Client: The target is a DUF3617 domain-containing protein from Alteripontixanthobacter maritimus.

Target sequence: MRYSYAVILAFALTLAACGSDPATPMDEEELLARADALVMPKAGLYNASTEMLEFDVAGLPPQQADRMKDMMSGMRGAPQSYCLTQADVEGGFKESLRRLNQKQGESCDFTAFETDGDDVDAAMSCSVPGGGTADIEMDGTVSAEQQDMVMTITTSSSMIPGGKMTMKMRTTAEYSGPCG

Starting minibinder: SDLLEALGEQIRAGVRRVTLFSGMDLTRPEMLRLLRTPEFRRRVERYLREVGDPDDPDEVIAELRRAVRQ

Backbone model:
């Protein structure tokens, strides 16, 4: 008759199964303090690549979802070199966050931001005008000479055919010398 | 179509958020290049044929690239 502890445990397991716990609000000052522990990439020449790991449209008929997944999954670009200038890095995470928070049409909050040395594990929830949401999980490494980030983006909206779309992508960048 | 438009917006959102951690726009040029590869064009052609959509693959790719650039 009483499932009080079992029900509470089941609810907690359900929340954990949905990813990071959003119970603790993260204000901007706490977020920036945690992000300040990250070593920013140094200016220089980087070799970078991007890969589309997974793609799914869960609300589509299975055959159509499989065709879309076949179209998108496993695509990989050739590595490219980019010069990261001193001006590019001087703003750091704080400037990138400021620009993100100033975008029109989106309202995003970090719901998790954890670092351990170079390791980053973060989650963000965004709402858009019209009632849609995007839930973003970010997992990877950021160091002075190397970045390797996997992002999983789940967009839910009544305006998306099938109601929900998930994409997983990976980017890597490795320092290879001074520019120029 | 509505599905391809949503796909383009999803890609753009991913690219936009990846730049948050790097402080640089490394992934947008790479994603735009990926969408122009002959391999991607073949994948788009196959998708359109298999779902019975007579759209032009080059127009589909252009629409996706526009969504990623914004």
């Amino acid at each position: 008759m009483r499932y009080s502890y079992a029900v509470i445990l089941a609810f907690a397991l359900t929340l954990a199964a949905c990813g990071s716990d959003p119970a603790t609000p993260m204000d901007e000052e706490e977020l920036l303090a945690r992000a300040d522990a990250l070593v920013m990439p140094k200016a220089g020449l980087y070799n970078a690549s991007t890969e589309m790991l997974e793609f799914d449209v869960a609300g589509l008929p299975p055959q159509q979802a499989d065709r879309m997944k076949d179209m998108m999954s496993g695509m990989r670009g050739a590595p490219q070199s980019y010069c990261l200038t001193q001006a590019d890095v001087e703003g750091g995470f704080k400037e990138s966050l400021r620009r993100l928070n100033q975008k029109q049409g989106e309202s995003c909050d970090f719901t998790a931001f954890e670092t351990d040395g170079d390791d980053v594990d973060a989650a963000m929830s965004c709402s858009v005008p019209g009632g849609g949401t995007a839930d973003i999980e970010m997992d990877g490494t950021v160091s002075a000479e190397q970045q390797d980030m996997v992002m999983t983006i789940t967009t839910s909206s009544s305006m998306i055919p099938g109601g929900k779309m998930t994409m997983k992508m990976r980017t890597t960048a490795e320092y290879s010398g001074p520019c120029g | 179509s509505d599905l391809l438009e949503a796909l383009g917006e999803q890609i753009r959102a991913g690219v936009r958020r990846v730049t948050l951690f790097s402080g640089m726009d490394l992934t947008r040029p790479e994603m735009l290049r990926l969408l122009r590869t002959p391999e991607f064009r073949r994948r788009v052609e196959r998708y359109l044929r298999e779902v019975g959509d007579p759209d032009d693959p080059d127009e589909v790719i252009a629409e996706l690239r526009r969504a990623v650039r914004q």

Consultant: Every structure here is predicted, and every verdict on binding is computed from those structures rather than measured.

Client: What does S22P do? The binder's Ser22 sits in a loop and only grazes the target's Pro41 and Gln147.

Consultant: This variant is predicted to bind better and becomes the parent sequence. Proline lightly touches the target's Met40, Pro41 and Leu84. Its ring may suit these nonpolar neighbours while stiffening the loop.

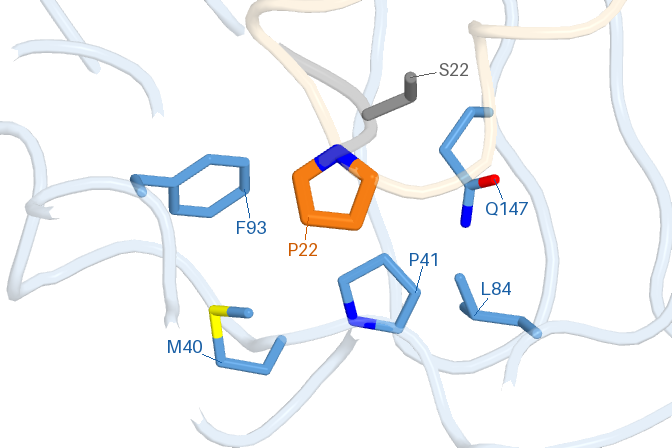
S22P near target Met40, Pro41 and Leu84, with the old side chain gray, the new one orange and target residues blue. Throughout, dashed lines are the polar contacts of just the one model drawn; a bond that most other predictions lack is treated as absent in the text.

Client: And R12F+R33F+Y47E? Arg12 forms a salt bridge with target Glu106, Arg33 meets target Gln80, and Tyr47 lies against target Arg67, Met68 and Met71.

Consultant: It is predicted to bind far worse, with no reliable placement on the target. Losing both a salt bridge and aromatic packing could explain that, but no single replacement can be blamed.

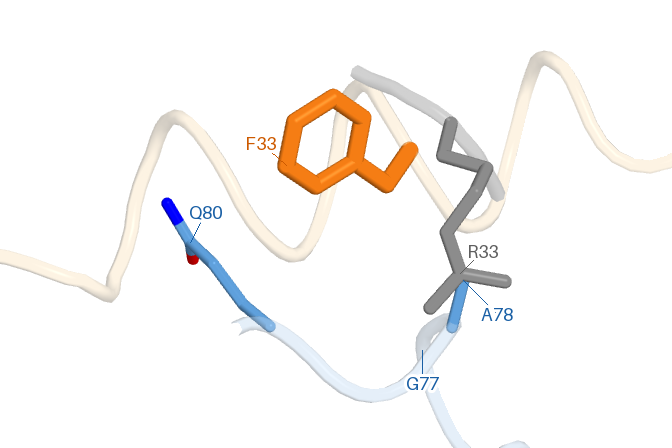
R33F beside target Gly77, Ala78 and Gln80.

Client: What about R43I? Arg43, in the binder's third helix, hydrogen-bonds to the target backbone at Asp70, Met71 and Ser73 and rests on Met71 and Met75.

Consultant: With isoleucine, the design is predicted to bind far worse. No convincing complex emerges, probably because a hydrocarbon side chain cannot donate arginine's hydrogen bonds to backbone carbonyls.

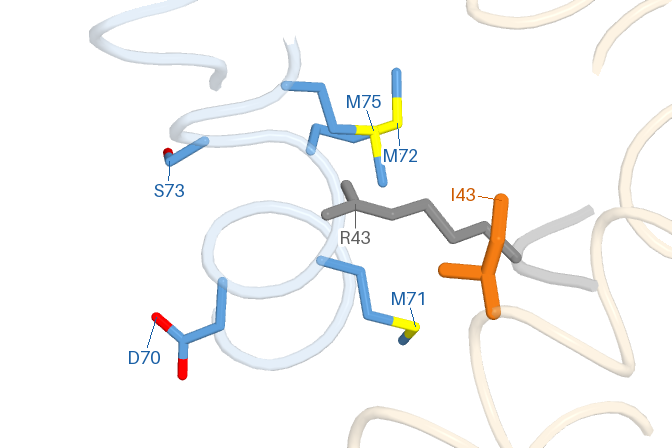
R43I beside target Asp70, Met71, Ser73 and Met75.

Client: How does R12Q fare? It replaces the first-helix arginine paired with target Glu106.

Consultant: It is predicted to bind worse. Gln12 finds no lasting partner, which suggests that reaching Glu106 takes arginine's charge and length, beyond simple polarity.

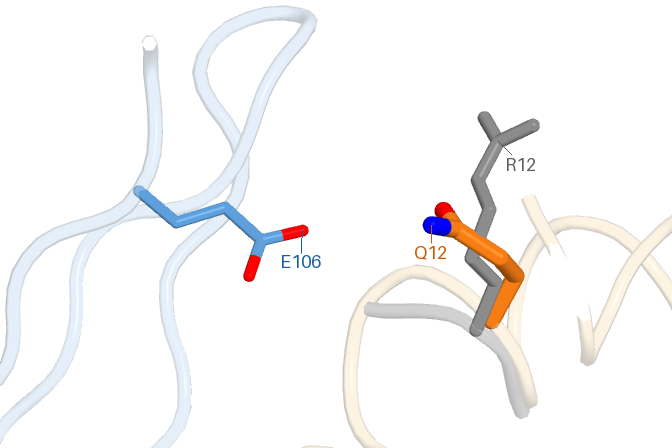
R12Q and target Glu106, with the old binder laid onto the new pose.

Client: And R43W, at the arginine that bonds to the target backbone around Met71?

Consultant: This variant is predicted to bind far worse, and its position on the target is uncertain. Tryptophan offers ample surface, but its rigid ring and lone donor presumably cannot reproduce arginine's spread of hydrogen bonds.

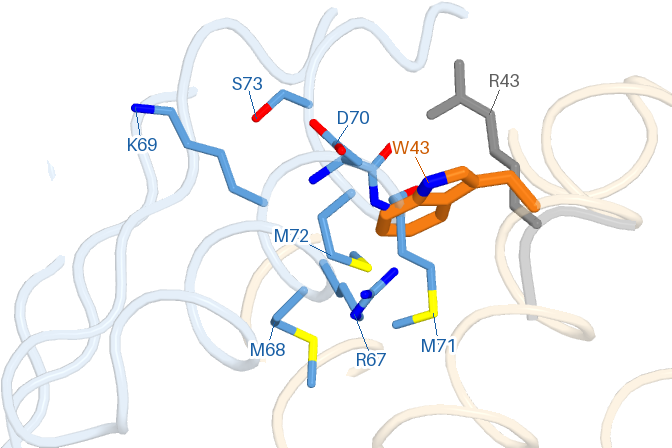
R43W laid onto the earlier pose, near target Asp70, Met71 and Ser73.

Client: What happens with L7K? Leu7, in the first helix, nestles against target Phe55 and Met72.

Consultant: The design is predicted to bind far worse. There is no dependable pose to inspect, but putting a charge against those oily side chains probably costs lysine its water without supplying a partner.

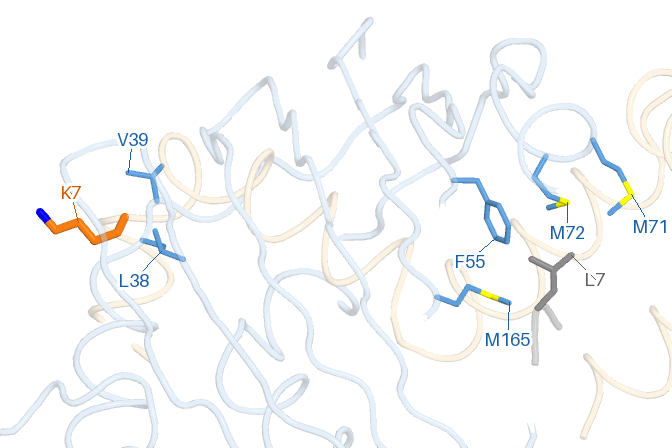
L7K laid onto the earlier pose, near target Phe55 and Met72.

Client: And L3K, one helical turn earlier, where leucine touches target Leu60 and Met68?

Consultant: That too is predicted to bind far worse, with no well-defined complex. Both leucines seem to belong to a hydrophobic face that tolerates charge poorly.

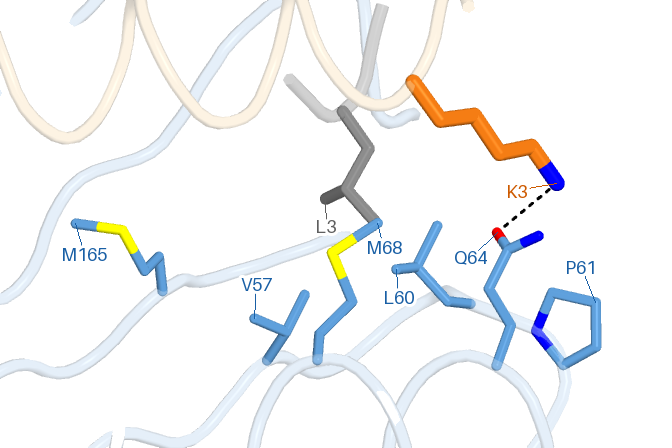
L3K among target Val57, Leu60 and Met68.

Client: What does P22L do to the loop, where proline brushes target Met40, Pro41 and Leu84?

Consultant: The leucine version is predicted to bind worse, so proline stays. The binder shifts, and Leu22 meets target Pro161 instead. Since proline outdoes both serine and leucine, its backbone constraint may matter more than hydrophobicity alone.

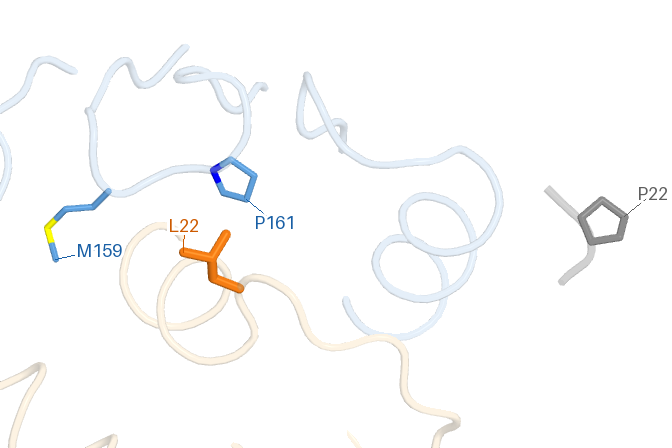
P22L near target Met159 and Pro161, with the old binder laid onto the new pose.

Client: How about Q10I+E30F+R43S? On the target, Gln10 touches Thr155, Met165 and Met167 and bonds to Met165's backbone. Glu30 meets target Ser49, Thr50 and Gln80, while Arg43 holds the backbone around Met71.

Consultant: The combination is predicted to bind far worse and cannot be placed reliably. Removing Arg43 may suffice, judging by its single replacements, so this says little about the other two.

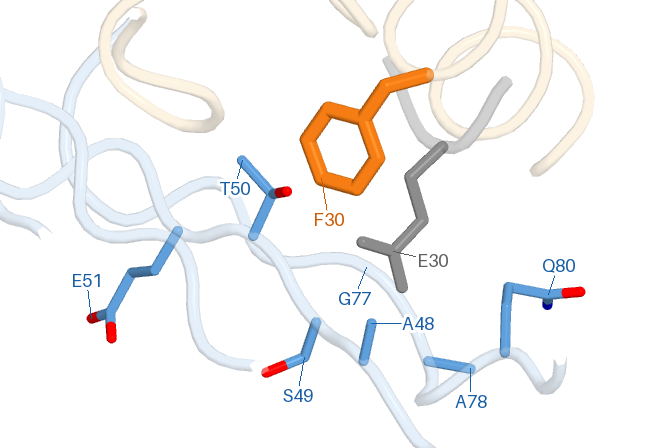
E30F laid onto the earlier pose, near target Ser49, Thr50 and Gln80.

Client: And V18A+L26K+L34A? Val18 contacts target Met151, Leu26 target Ala48 and Tyr82, and Leu34 target Met75, Arg76 and Gly77.

Consultant: It is predicted to bind worse. The binder docks differently, with Ala18 on target Met165, Lys26 skimming target Arg67, and Ala34 lacking a steady contact. Together, the replacements probably remove too much nonpolar packing to hold the earlier arrangement.

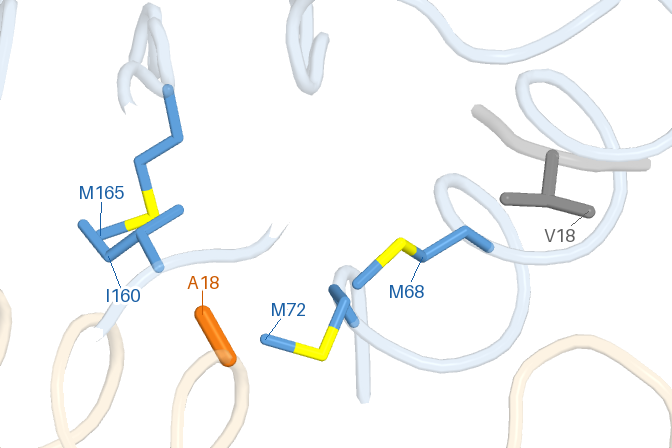
V18A near target Met165, with the old binder laid onto the new pose.

Client: What of A6V? Ala6, in the first helix, touches target Met159 and Ile160.

Consultant: With valine it is predicted to bind better, and A6V joins S22P in the parent sequence. Val6 reaches target Ser157, Met159 and Met165, and the binder's Gln10 gains a hydrogen bond to target Thr155. The extra bulk may fill spare room.

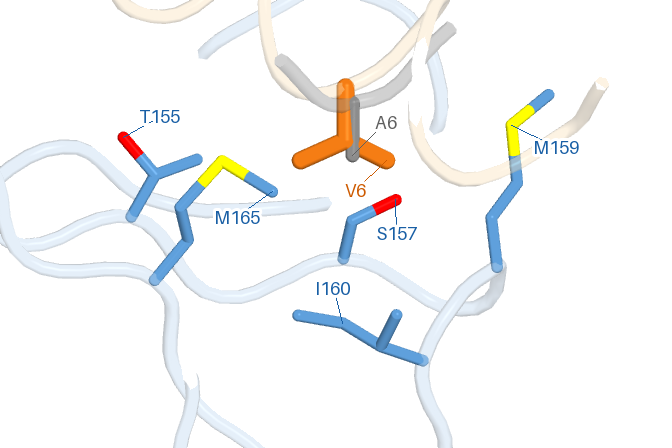
A6V beside target Ser157, Met159, Ile160 and Met165.

Client: And E30K? Glu30, in the second helix, now lies against target Ala48, Ser49 and Tyr82, hydrogen-bonding to the tyrosine.

Consultant: The charge-reversed variant is predicted to bind far worse. Lys30 touches target Ser49 and Gln80 without the tyrosine bond, and the binder's Gln10 loses its bond to target Met165. Lysine cannot accept hydrogen bonds and may be too polar to compensate by packing.

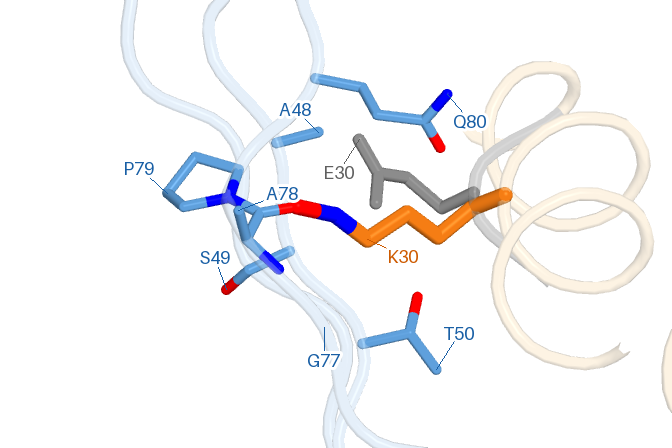
E30K beside target Ala48, Ser49 and Gln80.

Client: What does L26A do? Leu26, in the same helix, contacts target Tyr46, Ala48 and Tyr82.

Consultant: It is predicted to bind better and is carried forward. Ala26 keeps only Tyr82, while the binder's Glu30 gains hydrogen bonds to target Thr50 and the Ser49 backbone. A smaller side chain may let the helix settle against that strand.

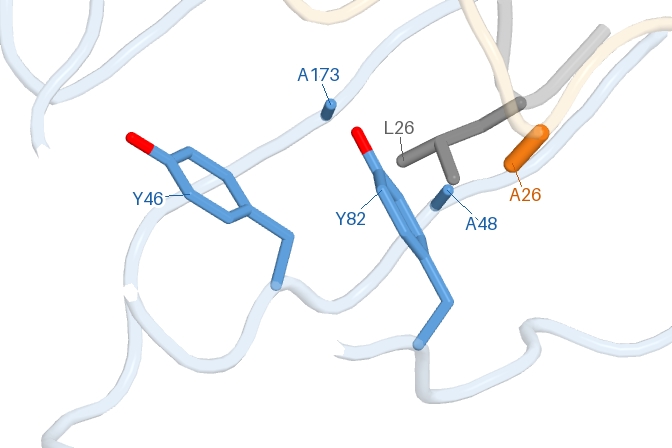
L26A beside target Tyr46, Ala48 and Tyr82.

Client: How about R17Y? Arg17, in the first helix, forms a salt bridge with target Glu106 and runs along Leu100, Cys108, Met124 and Ile136.

Consultant: This one is predicted to bind worse. Tyrosine finds target Phe110, Met124, Ile136 and Met138, but the salt bridge is gone. Arginine apparently serves twice, packing with its stem and pairing with its tip.

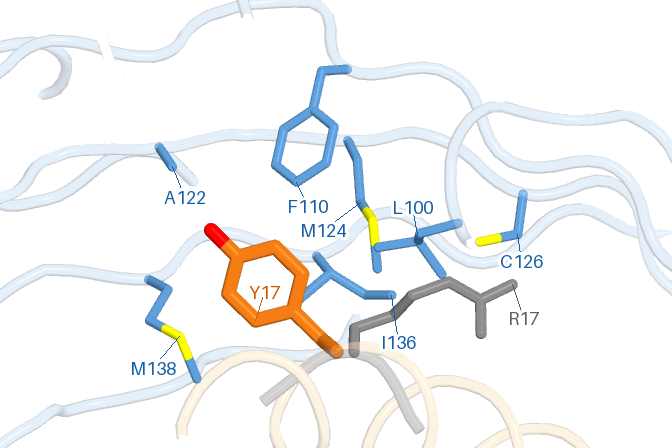
R17Y among target Phe110, Met124, Ile136 and Met138.

Client: And D2E+R17I+L34M? Asp2 touches target Met159, Arg17 has the partners just named, and Leu34 covers target Met75, Arg76 and Gly77.

Consultant: Against the parent sequence, it is predicted to bind worse. Glu2 keeps Met159, Ile17 meets target Met124, Ile136, Met138 and Met151, and Met34 touches target Gly74 and Met75. The lost salt bridge is again a plausible cause, though the other replacements may contribute.

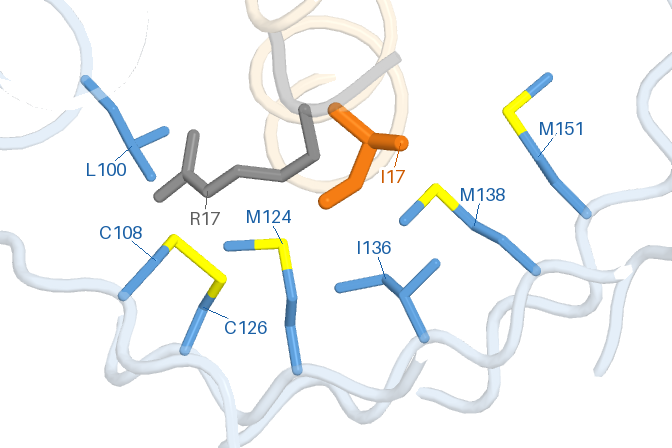
R17I among target Met124, Ile136, Met138 and Met151.

Client: What about V6A+E30L+V51T? Val6 touches target Ser157, Met159, Ile160 and Met165. Glu30 lies on target Ala48, Ser49 and Thr50, bonding to the latter two, and Val51 meets target Arg67.

Consultant: The variant is predicted to bind far better and becomes the parent sequence. Leu30 covers target Ala48, Ser49, Thr50 and Gln80, while Ala6 and Thr51 make only glancing contacts. The binder's Asp2 and Leu3 gain target Pro161, and Leu3 also reaches Val57. Nonpolar packing at position 30 may outweigh the lost hydrogen bonds, but the three effects cannot be separated.

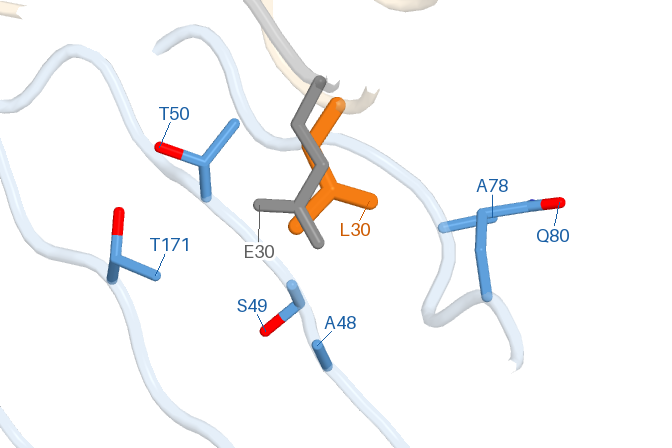
E30L beside target Ala48, Ser49, Thr50 and Gln80.

Client: And Y47N? Tyr47, in the third helix, rests on target Arg67, Met68 and Met71.

Consultant: With asparagine, the design is predicted to bind far worse. Asn47 bonds to Arg67's backbone and keeps Met71 but loses Met68, and the binder's Leu3 leaves target Val57 and Pro161. A hydrogen bond seems a poor exchange for the ring's broad surface.

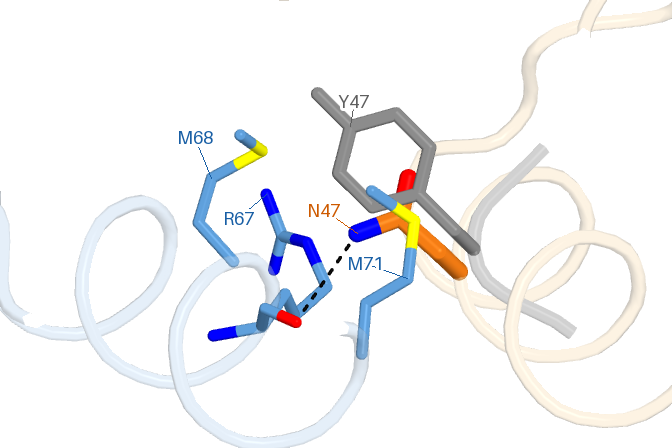
Y47N beside target Arg67, Met68 and Met71.

Client: Which design comes out best overall?

Consultant: The one carrying S22P+L26A+E30L+V51T, with position 6 back to alanine. It is predicted to bind far better than the start, and its interface is modelled with confidence.

Final sequence: SDLLEALGEQIRAGVRRVTLFPGMDATRPLMLRLLRTPEFRRRVERYLRETGDPDDPDEVIAELRRAVRQ

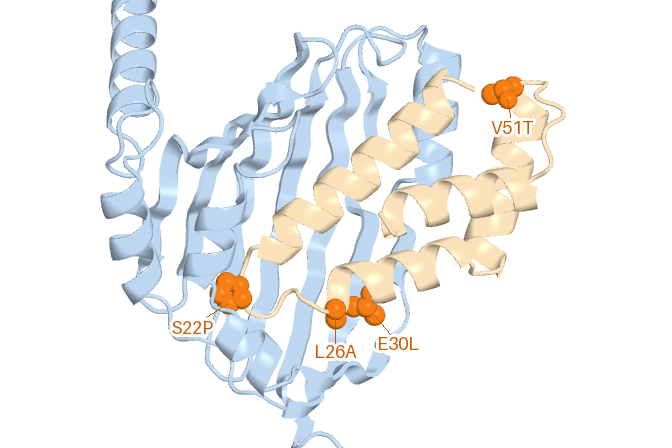
The final complex, with the target pale blue, the binder pale orange and side chains that differ from the start as orange spheres.

Client: So what does this target want from a binder?

Consultant: The predictions favor broad nonpolar contact with a methionine-rich surface: Leu3 on target Leu60 and Met68, Leu7 on target Phe55 and Met72, and Tyr47's ring on target Met68 and Met71. The binder's Phe21 also sits among target Phe93, Phe110 and Phe113, though no variant tests it.

They favor arginine at binder position 43 for backbone hydrogen bonds, and at 12 and 17 for pairing with target Glu106. Proline suits position 22, alanine suits 26, and leucine suits 30, at least alongside Ala6 and Thr51. They argue against lysine at 3, 7 or 30, a small polar residue at 47, and trading those arginines for hydrophobic bulk.